A nanobody against an MPN domain-containing protein from Bacillota

Target, an MPN domain-containing protein from Bacillota (possibly one domain of it): MASGTTCGAPCSPRAAEPVRPYGRGGPDVSAQRRLVIGRRLLQQVLEHCLEEKPLEACGILAGKQGVVTSAFATDNARRSTVLYEVDPEQQGEALRRIAERGEELLGIYHSHPKAPAVPSQSDIAQAVHYPDAIRLIVSLDGPTEVGAFRIADGRVEEVPLQVLERLGGDFCDLRGWRG
Starting nanobody: QVQLVESGGGLVQPGGSLRLSCAASGSNFEYRSMGWYRQAPGKQRELVAHITSGGKANYADSVKGRFTISRDNAKNTVYLQMNSLKPEDTAVYYCNEEFRIWTPSGSYLGSFYGSWGQGTQVTVSS

Predicted starting complex, target first:
Amino acid sequence: MASGTTCGAPCSPRAAEPVRPYGRGGPDVSAQRRLVIGRRLLQQVLEHCLEEKPLEACGILAGKQGVVTSAFATDNARRSTVLYEVDPEQQGEALRRIAERGEELLGIYHSHPKAPAVPSQSDIAQAVHYPDAIRLIVSLDGPTEVGAFRIADGRVEEVPLQVLERLGGDFCDLRGWRG
Amino acid sequence: QVQLVESGGGLVQPGGSLRLSCAASGSNFEYRSMGWYRQAPGKQRELVAHITSGGKANYADSVKGRFTISRDNAKNTVYLQMNSLKPEDTAVYYCNEEFRIWTPSGSYLGSFYGSWGQGTQVTVSS
Repeated sequence: MASGTTCGAPCSPRAAEPVRPYGRGGPDVSAQRRLVIGRRLLQQVLEHCLEEKPLEACGILAGKQGVVTSAFATDNARRSTVLYEVDPEQQGEALRRIAERGEELLGIYHSHPKAPAVPSQSDIAQAVHYPDAIRLIVSLDGPTEVGAFRIADGRVEEVPLQVLERLGGDFCDLRGWRG
Repeated sequence: QVQLVESGGGLVQPGGSLRLSCAASGSNFEYRSMGWYRQAPGKQRELVAHITSGGKANYADSVKGRFTISRDNAKNTVYLQMNSLKPEDTAVYYCNEEFRIWTPSGSYLGSFYGSWGQGTQVTVSS
């Protein structure tokens, strides 16, 4: 237990998201999925991204109903400044822990050391493998920006991102982990 | 990437003074808020003093009146003048930037920190 944070939790029953009736043209909050993350957890994600610079960092976000409750830092299997691939063994371990905690895969994060916080062409092409996962992109090129995106059928839609001061979450560093 | 290097620590008797320096490289330093933090053995890192890009300073209650944070934008440097040092000031001292983050669409996400350096040790012997 290197930094004192555990990544395991019991599974809880899930509840369906409500469908809200709206008048014609009103927003459907449940259809647009907001991504919510605690400030402390996002800070830990940012620290991971800064540590890996100039390489792209990557990892996995988990929780329920758009609320991130854990993040898993992984090695970038590409070891590249412009491309990323979550290490396959560490991805498997992250998914196992997510299931043990009763969480769901919510997203995949990665950094852009020299590009803006929007998906690149390679990010869009790669998204076919997890089309429902939100992509959280941390740009370290000039002023830091963080964007969240849904990528489906080659189309990019920005997802509202909300940071809460008092929301907890567990950061689990899987870099170097081998099964 | 911004690199921050702390210096000026050392061994000093109670009641003594030290001046810490934090040199930044390769950044838009004049637009950044900067802070000094410290971590004593077995304790969490805590904010000691903070200075905005415009020069407004704030201090932890435990150091107010004894410590002064200042900045020199021409030299890309932040200073911490520490007077009337006490044994409880013994710690590793770090500087870091505090910066604001937005989404690409312009929504504000809050204030965050840069990377932590190795710090500079301050020891006040009793």

The site is formed by a helix with Arg39, Leu42, Gln43, Leu46, Glu47 and Leu50, the loop that follows it, and nearby strands and loops around Ala117, Val118, Thr144 to Gly147, Glu158, Leu161 and Val163. It mixes greasy side chains with charged ones. In the starting design, all the listed contacts come from CDR3, the nanobody's longest loop: Phe112 lies against Arg39, Leu42, Gln43 and Leu46, Ile101 and Phe99 meet the Thr144 region, and Pro104 sits by Ala117, Val118 and Gly147.

All structures and binding outcomes here are computed, not measured. Residues are numbered sequentially along each chain, not by an antibody scheme. Each design is compared with the baseline, the best design so far.

1. What does Gly54→Arg + Ile101→Val do, with one swap in CDR2 and one in CDR3? Prediction: the pair is helpful, and it becomes the baseline. Neither Gly54 nor Arg54 holds a steady target contact. Ile101 touches the target's Leu46, Thr144, Glu145 and Val146; the smaller Val101 keeps all but Leu46. The contacts do not explain the gain, and the two swaps cannot be credited separately.

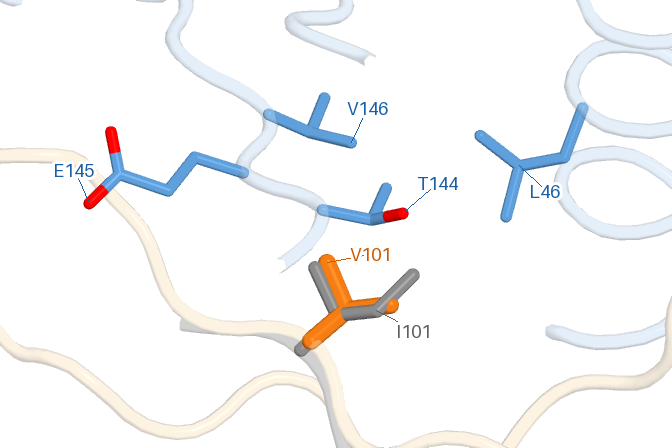
Ile101→Val near target residues Leu46, Thr144, Glu145 and Val146, with the old side chain gray, the new one orange and the target's residues blue. The close-ups each come from a single predicted structure, whose polar contacts are dashed; a bond that most other predictions lack is treated as absent in the text.

2. What if CDR2 takes Arg54→Asn? Prediction: this swap is harmless, ranking level with the baseline, which stays as it was. Neither Arg54 nor Asn54 makes a steady contact with the target. That probably explains why exchanging a charged side chain for a neutral one changes so little.

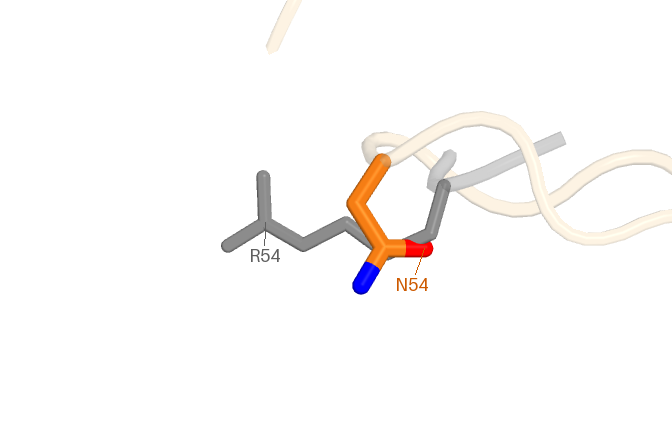
Arg54→Asn in CDR2, with no target residue close enough to be drawn.

3. How does the baseline respond to Ser111→Asp, late in CDR3? Prediction: the swap is tolerated, with no real change in rank, and the baseline is kept. The backbone of Ser111 hydrogen-bonds to the target's Arg39, while Asp111 has only a marginal contact there. Asp carries the charge opposite to Arg39, yet no salt bridge forms; the lost hydrogen bond seems to cost little here.

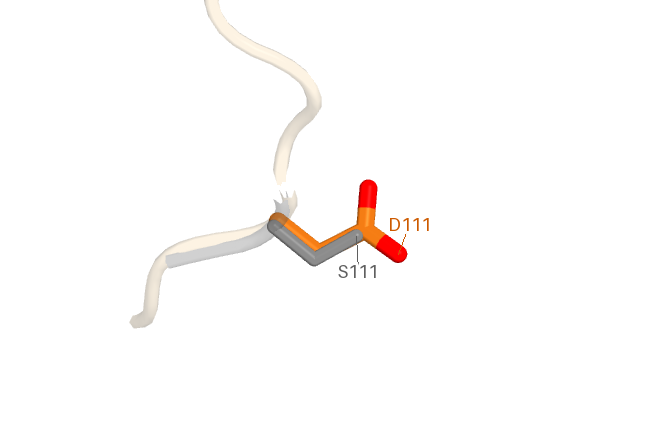
Ser111→Asp in CDR3, with no target residue close enough to be drawn.

4. What follows from Pro104→Trp, in the middle of CDR3? Prediction: binding is weaker, so the baseline does not change. Pro104 rests on the target's Ala117, Val118 and Gly147. Trp104 keeps Val118, reaches Glu158 and adds a backbone-to-backbone hydrogen bond with Val146, but gives up Ala117 and Gly147, and Val101 loses Glu145. Trp is probably too bulky for this spot.

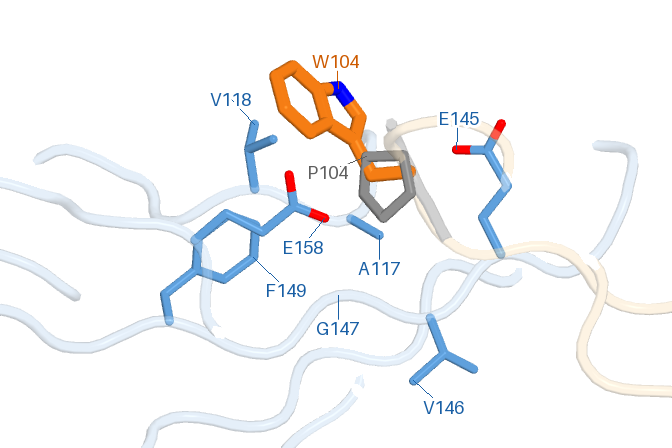
Pro104→Trp near target residues Ala117, Val118, Glu145, Val146, Gly147, Phe149 and Glu158.

5. What does Asn58→Glu + Phe99→Leu do, in CDR2 and CDR3? Prediction: the pair is strongly advantageous and becomes the baseline. Residue 58 has no steady contact before or after, and Leu99 keeps Phe99's contacts with the target's Leu46 and Thr144. The whole pose shifts, however. The backbone of Gln1 now hydrogen-bonds to Glu47, and the Asn28 side chain to the backbone of Leu50 and Glu51, while Val101, Ser105 and Leu109 each lose a contact. The new polar contacts may outweigh those losses, but neither swap can be singled out.

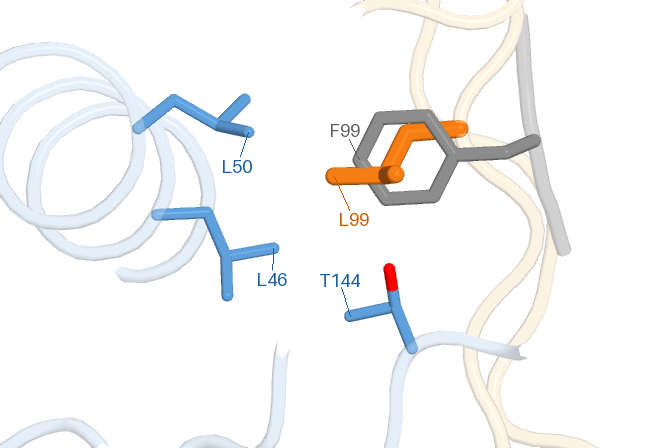
Phe99→Leu near target residues Leu46, Leu50 and Thr144.

6. Does Leu99→Phe + Phe112→Leu, both in CDR3, suit the baseline? Prediction: the pair is severely damaging, and the baseline stays. Leu99 touches the target's Leu46 and Thr144, whereas Phe99 turns to Leu50. Leu112 still reaches Arg39, Leu42, Gln43 and Leu46, but Gln1 loses Glu47 and Trp102 loses Pro143. Leu112, smaller and not aromatic, may fill its patch less well, though the pairing leaves this unproven.

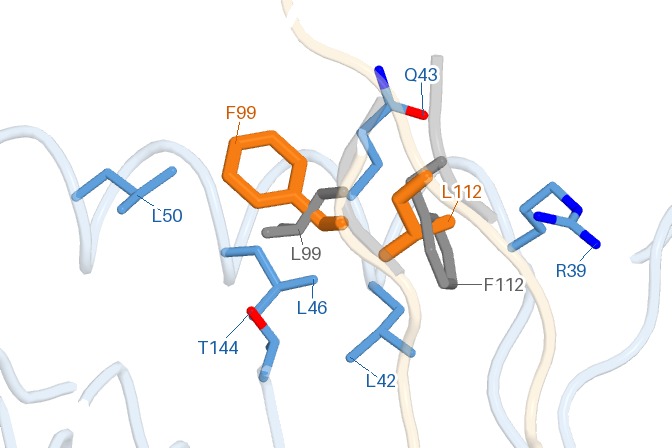
Leu99→Phe + Phe112→Leu near target residues Arg39, Leu42, Gln43, Leu46, Leu50 and Thr144.

7. What happens with Ser27→Pro + Arg32→Lys, both in CDR1? Prediction: this design ranks far lower, leaving the baseline in place. Ser27 has only a marginal contact with Glu51, which Pro27 loses. Arg32 forms a salt bridge with the target's Glu47 and rests on Leu50; Lys32 does neither. The pose shifts, and the hydrogen bonds of Gln1 and Asn28 to the helix end disappear. Since Lys is also positive, charge alone is probably not enough at position 32, but Pro27 may share the blame.

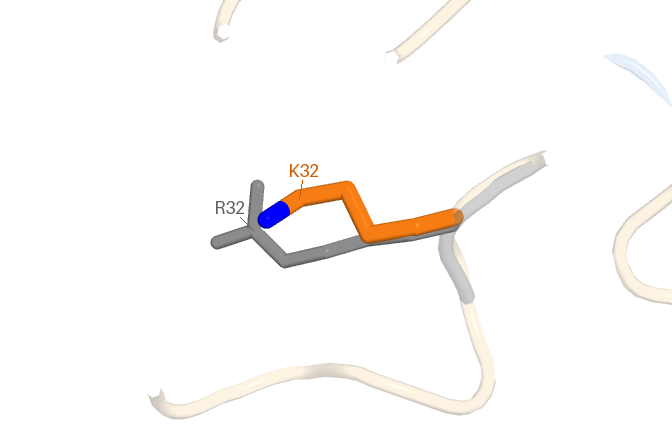
Arg32→Lys, with the old binder laid onto the new pose and no target residue close enough to be drawn.

8. How does Ser111→Asn fare in CDR3? Prediction: the swap is very harmful, and the baseline is retained. The backbone hydrogen bond from residue 111 to the target's Arg39 survives, but the pose shifts. Gln1 loses Glu47 and Asn28 loses the backbone of Leu50 and Glu51, while Ser105 regains Glu158 and Leu109 regains Leu161. The lost contacts fit the drop, but nothing in them shows why Asn should cause the shift.

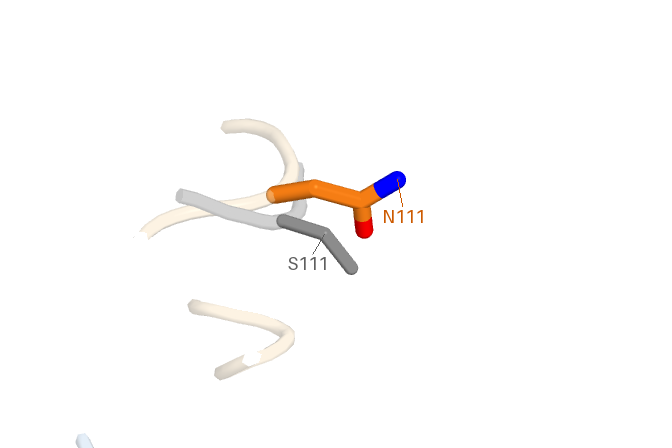
Ser111→Asn in CDR3, with no target residue close enough to be drawn.

9. What does Pro104→His bring to CDR3? Prediction: binding is stronger, and this design becomes the baseline. Pro104 touches the target's Ala117, Val118 and Gly147. His104 keeps Val118, gains Phe149 and forms a backbone-to-backbone hydrogen bond with Val146. Trp104 makes that bond too, so the bond alone cannot explain the gain; more likely, His offers an aromatic ring small enough for the space near Phe149.

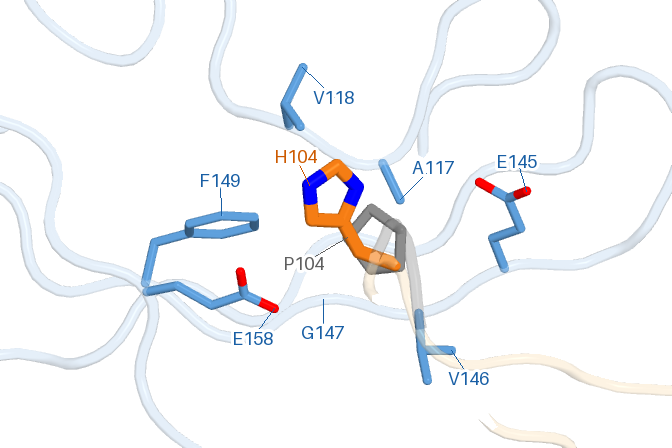
Pro104→His near target residues Ala117, Val118, Glu145, Val146, Gly147, Phe149 and Glu158.

10. Can CDR3 accept Leu99→Asn + Gly114→Asp? Prediction: no, the pair is heavily damaging, and the baseline stands. Leu99 lies on the target's Leu46 and Thr144; Asn99 keeps only Thr144, through a hydrogen bond. Gly114's marginal contact with Gln43 goes too. The pose shifts, Gln1 loses Glu47, and Asn28 trades the backbone of Leu50 and Glu51 for Lys53. Polar Asn is probably a poor partner for greasy Leu46, though Asp114 may contribute to the drop.

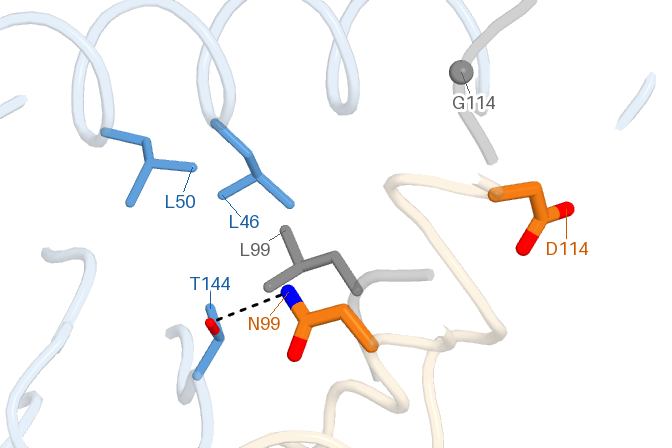
Leu99→Asn + Gly114→Asp near target residues Leu46, Leu50 and Thr144.

11. What about Leu99→Ile + Ser111→Asn, again within CDR3? Prediction: the pair ranks lower, and the baseline is unchanged. Ile99 still touches the target's Thr144 but no longer Leu46, while the backbone of Asn111 keeps its hydrogen bond to Arg39. Ile is as greasy as Leu but branches differently, which may be why it misses Leu46. How much of the loss belongs to Asn111 is unclear.

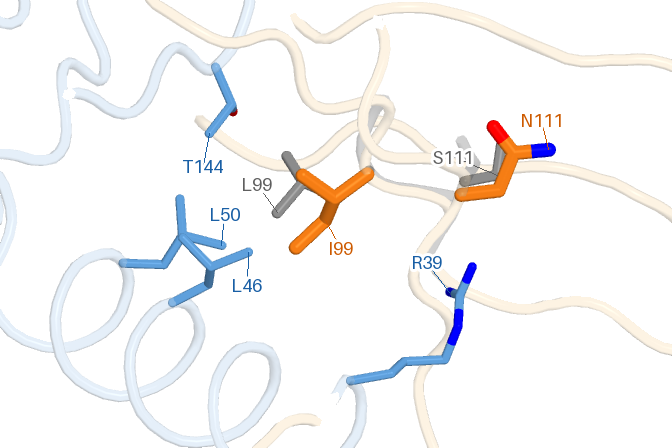
Leu99→Ile + Ser111→Asn near target residues Arg39, Leu46, Leu50 and Thr144.

12. What is the effect of Arg32→Asn + Gly114→Ser, in CDR1 and CDR3? Prediction: binding is far weaker, so the baseline remains. Arg32's salt bridge with the target's Glu47 is gone, as is Gly114's marginal contact with Gln43. Gln1 and Asn28 also lose their hydrogen bonds to the helix end. Tyr31 gains Leu50 and Phe112 gains Val163, without rescuing the design. Uncharged Asn cannot replace the salt bridge, a likely factor, although Ser114 is not ruled out.

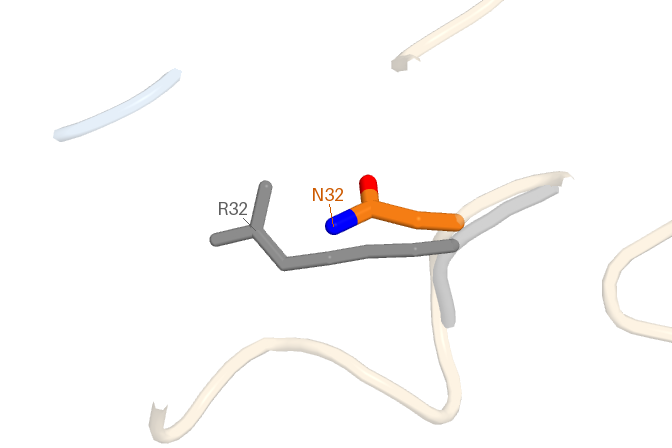
Arg32→Asn, with the old binder laid onto the new pose and no target residue close enough to be drawn.

13. How does Ser33→Asn + Leu99→Phe, in CDR1 and CDR3, compare? Prediction: this design ranks higher and becomes the baseline. Residue 33 has no steady contact either way. Leu99 touches the target's Leu46 and Thr144; Phe99 trades Thr144 for Glu47 and Leu50. Tyr31 and Arg32 also reach Leu50, and Phe112 reaches Val163, while contacts of Gln1 with Glu47, Arg54 with Asp141 and Tyr113 with Gln43 are lost. The larger Phe99 may cover more of the helix, but Asn33 could matter as well.

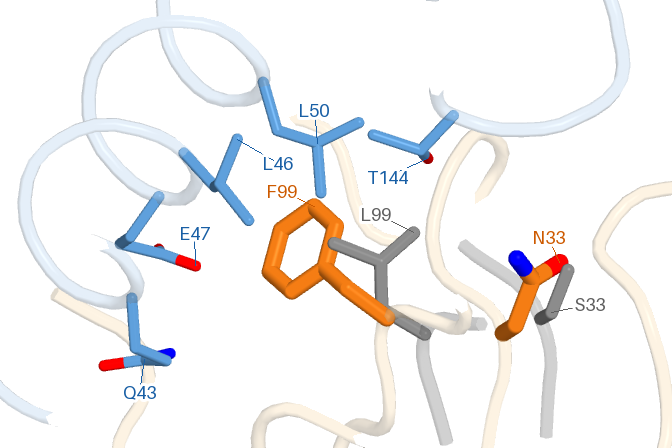
Ser33→Asn + Leu99→Phe near target residues Gln43, Leu46, Glu47, Leu50 and Thr144.

14. Would Phe112→Tyr work in CDR3? Prediction: the swap is very damaging, and the baseline holds. Phe112 lies against the target's Arg39, Leu42, Gln43, Leu46 and Val163. Tyr112 keeps only Arg39 and Gln43, losing all three greasy partners. New contacts from Gln1, Val101 and Tyr113 do not make up for this. The likely reason is that Tyr's polar hydroxyl is unwelcome in a greasy patch.

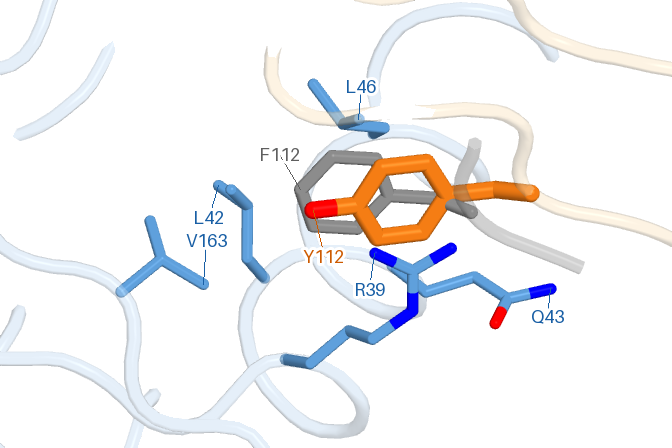
Phe112→Tyr near target residues Arg39, Leu42, Gln43, Leu46 and Val163.

15. What changes with Ser111→Ala in CDR3? Prediction: very little; the swap is tolerated, ranks level, and leaves the baseline as it was. Residue 111 keeps its hydrogen bond to the target's Arg39, and Glu97 gains one to Gln43. Because the backbone of residue 111 makes the bond, the Ser hydroxyl is probably dispensable.

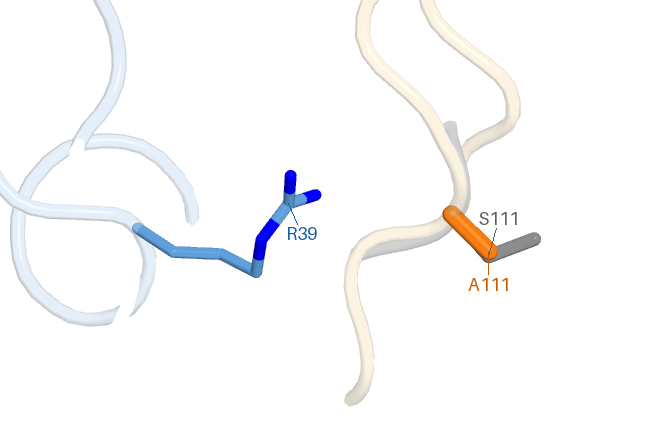
Ser111→Ala near target residue Arg39.

16. What does Arg32→Asn + Tyr113→Arg do, in CDR1 and CDR3? Prediction: the pair is severely harmful, and the baseline is kept. Asn32 has neither Arg32's salt bridge with the target's Glu47 nor its contact with Leu50. Arg113 gains a backbone hydrogen bond to Gln43, but the pose shifts and Asn28 loses the backbone of Leu50, Glu51 and Lys53. Loss of the positive charge facing Glu47 is a plausible cause, with Arg113 a possible contributor.

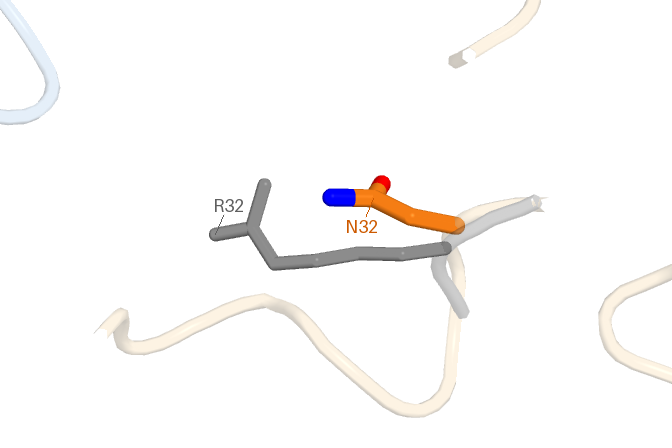
Arg32→Asn, with the old binder laid onto the new pose and no target residue close enough to be drawn.

17. How does CDR3 take Val101→Leu? Prediction: binding is much weaker, and the baseline does not move. Val101 touches the target's Thr144 and Val146. Leu101 keeps both and adds Leu42, Leu46 and Glu145, yet Phe99 loses Leu46, Tyr31 loses Leu50 and Gln1 loses its hydrogen bond to Glu51. The larger Leu probably crowds Phe99 off Leu46, so more contacts at one position need not mean a better design.

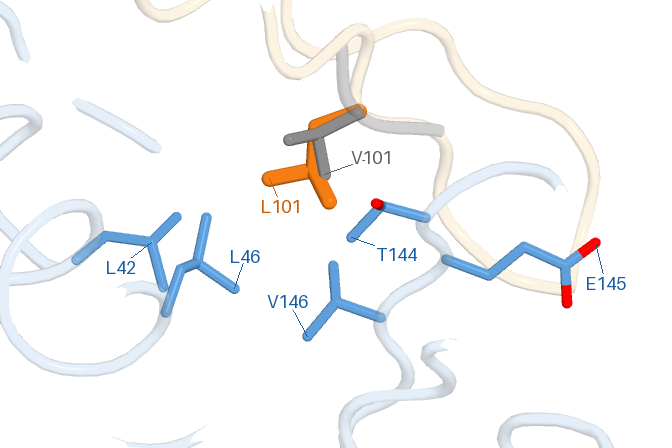
Val101→Leu near target residues Leu42, Leu46, Thr144, Glu145 and Val146.

18. What results from Tyr31→Gly + Phe112→Leu, in CDR1 and CDR3? Prediction: this design ranks far lower, and the baseline stays. Tyr31 rests on the target's Leu50 and Lys53; Gly31 has only a marginal contact with Leu50. Leu112 keeps Arg39, Leu42 and Gln43 but loses Leu46 and Val163, and Asn28 loses the backbone of Glu51 and Lys53. Both swaps remove side-chain bulk from the interface, a likely cause that cannot be divided between them.

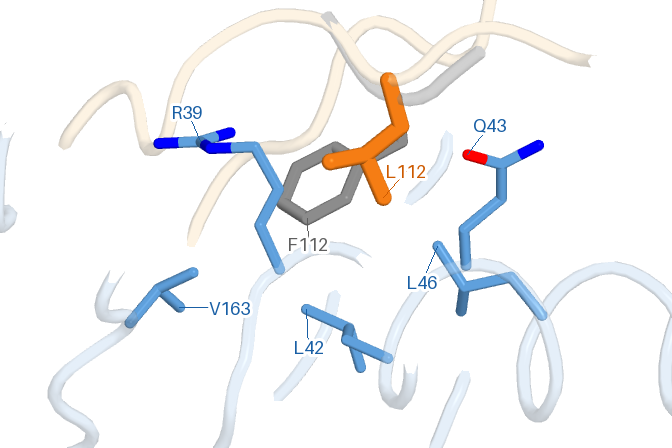
Phe112→Leu near target residues Arg39, Leu42, Gln43, Leu46 and Val163.

The overall best is the design from paragraph 13, predicted to be far better than the start. It differs by Ser33→Asn, Gly54→Arg, Asn58→Glu, Ile101→Val and Pro104→His; position 99 has returned to its original Phe.

Best design: QVQLVESGGGLVQPGGSLRLSCAASGSNFEYRNMGWYRQAPGKQRELVAHITSRGKAEYADSVKGRFTISRDNAKNTVYLQMNSLKPEDTAVYYCNEEFRVWTHSGSYLGSFYGSWGQGTQVTVSS

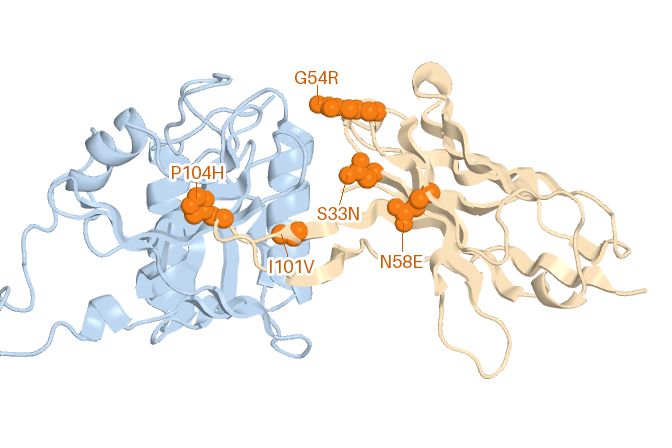
The whole final complex, with the target pale blue, the binder pale orange and the side chains that differ from the start shown as orange spheres.

What does this target want from a binder? The predictions favor Phe at position 112, against Arg39, Leu42, Gln43, Leu46 and Val163. Tyr fails there on its own, and Leu appears only in pairs that rank far lower. At position 99 they favor a greasy side chain that reaches Leu46: Phe and Leu both occur in successful designs, while Asn and Ile occur in losing pairs.

Position 101 favors compact Val over the larger Leu. Position 104 favors His, with Pro acceptable and Trp too large. At position 111 the backbone bond to Arg39 matters more than the side chain: Ser and Ala do equally well, and Asp was harmless in an early baseline, but Asn is best avoided.

In CDR1, the predictions favor Arg32, which pairs with Glu47 and rests on Leu50. Every design that replaces it ranks far lower, though always with a second swap. Tyr31 probably helps by covering Leu50 and Lys53, on similarly paired evidence. Asn28 was never swapped, but its side-chain hydrogen bonds to the helix-end backbone are worth preserving, since several losing designs lack them.

Some questions stay open. Asn33, Arg54 and Glu58 arrived in successful pairs but make no steady contact in the best design, so their value is unproven. Glu97 sits close to the target's Glu47, a like-charge pairing that remains untested. Overall, the predictions favor greasy side chains of the right size over Leu42, Leu46 and Leu50 and a positive charge facing Glu47, and they warn against polar groups in the greasy patch, excess bulk at 101 and 104, and swaps that shift the pose away from the helix end.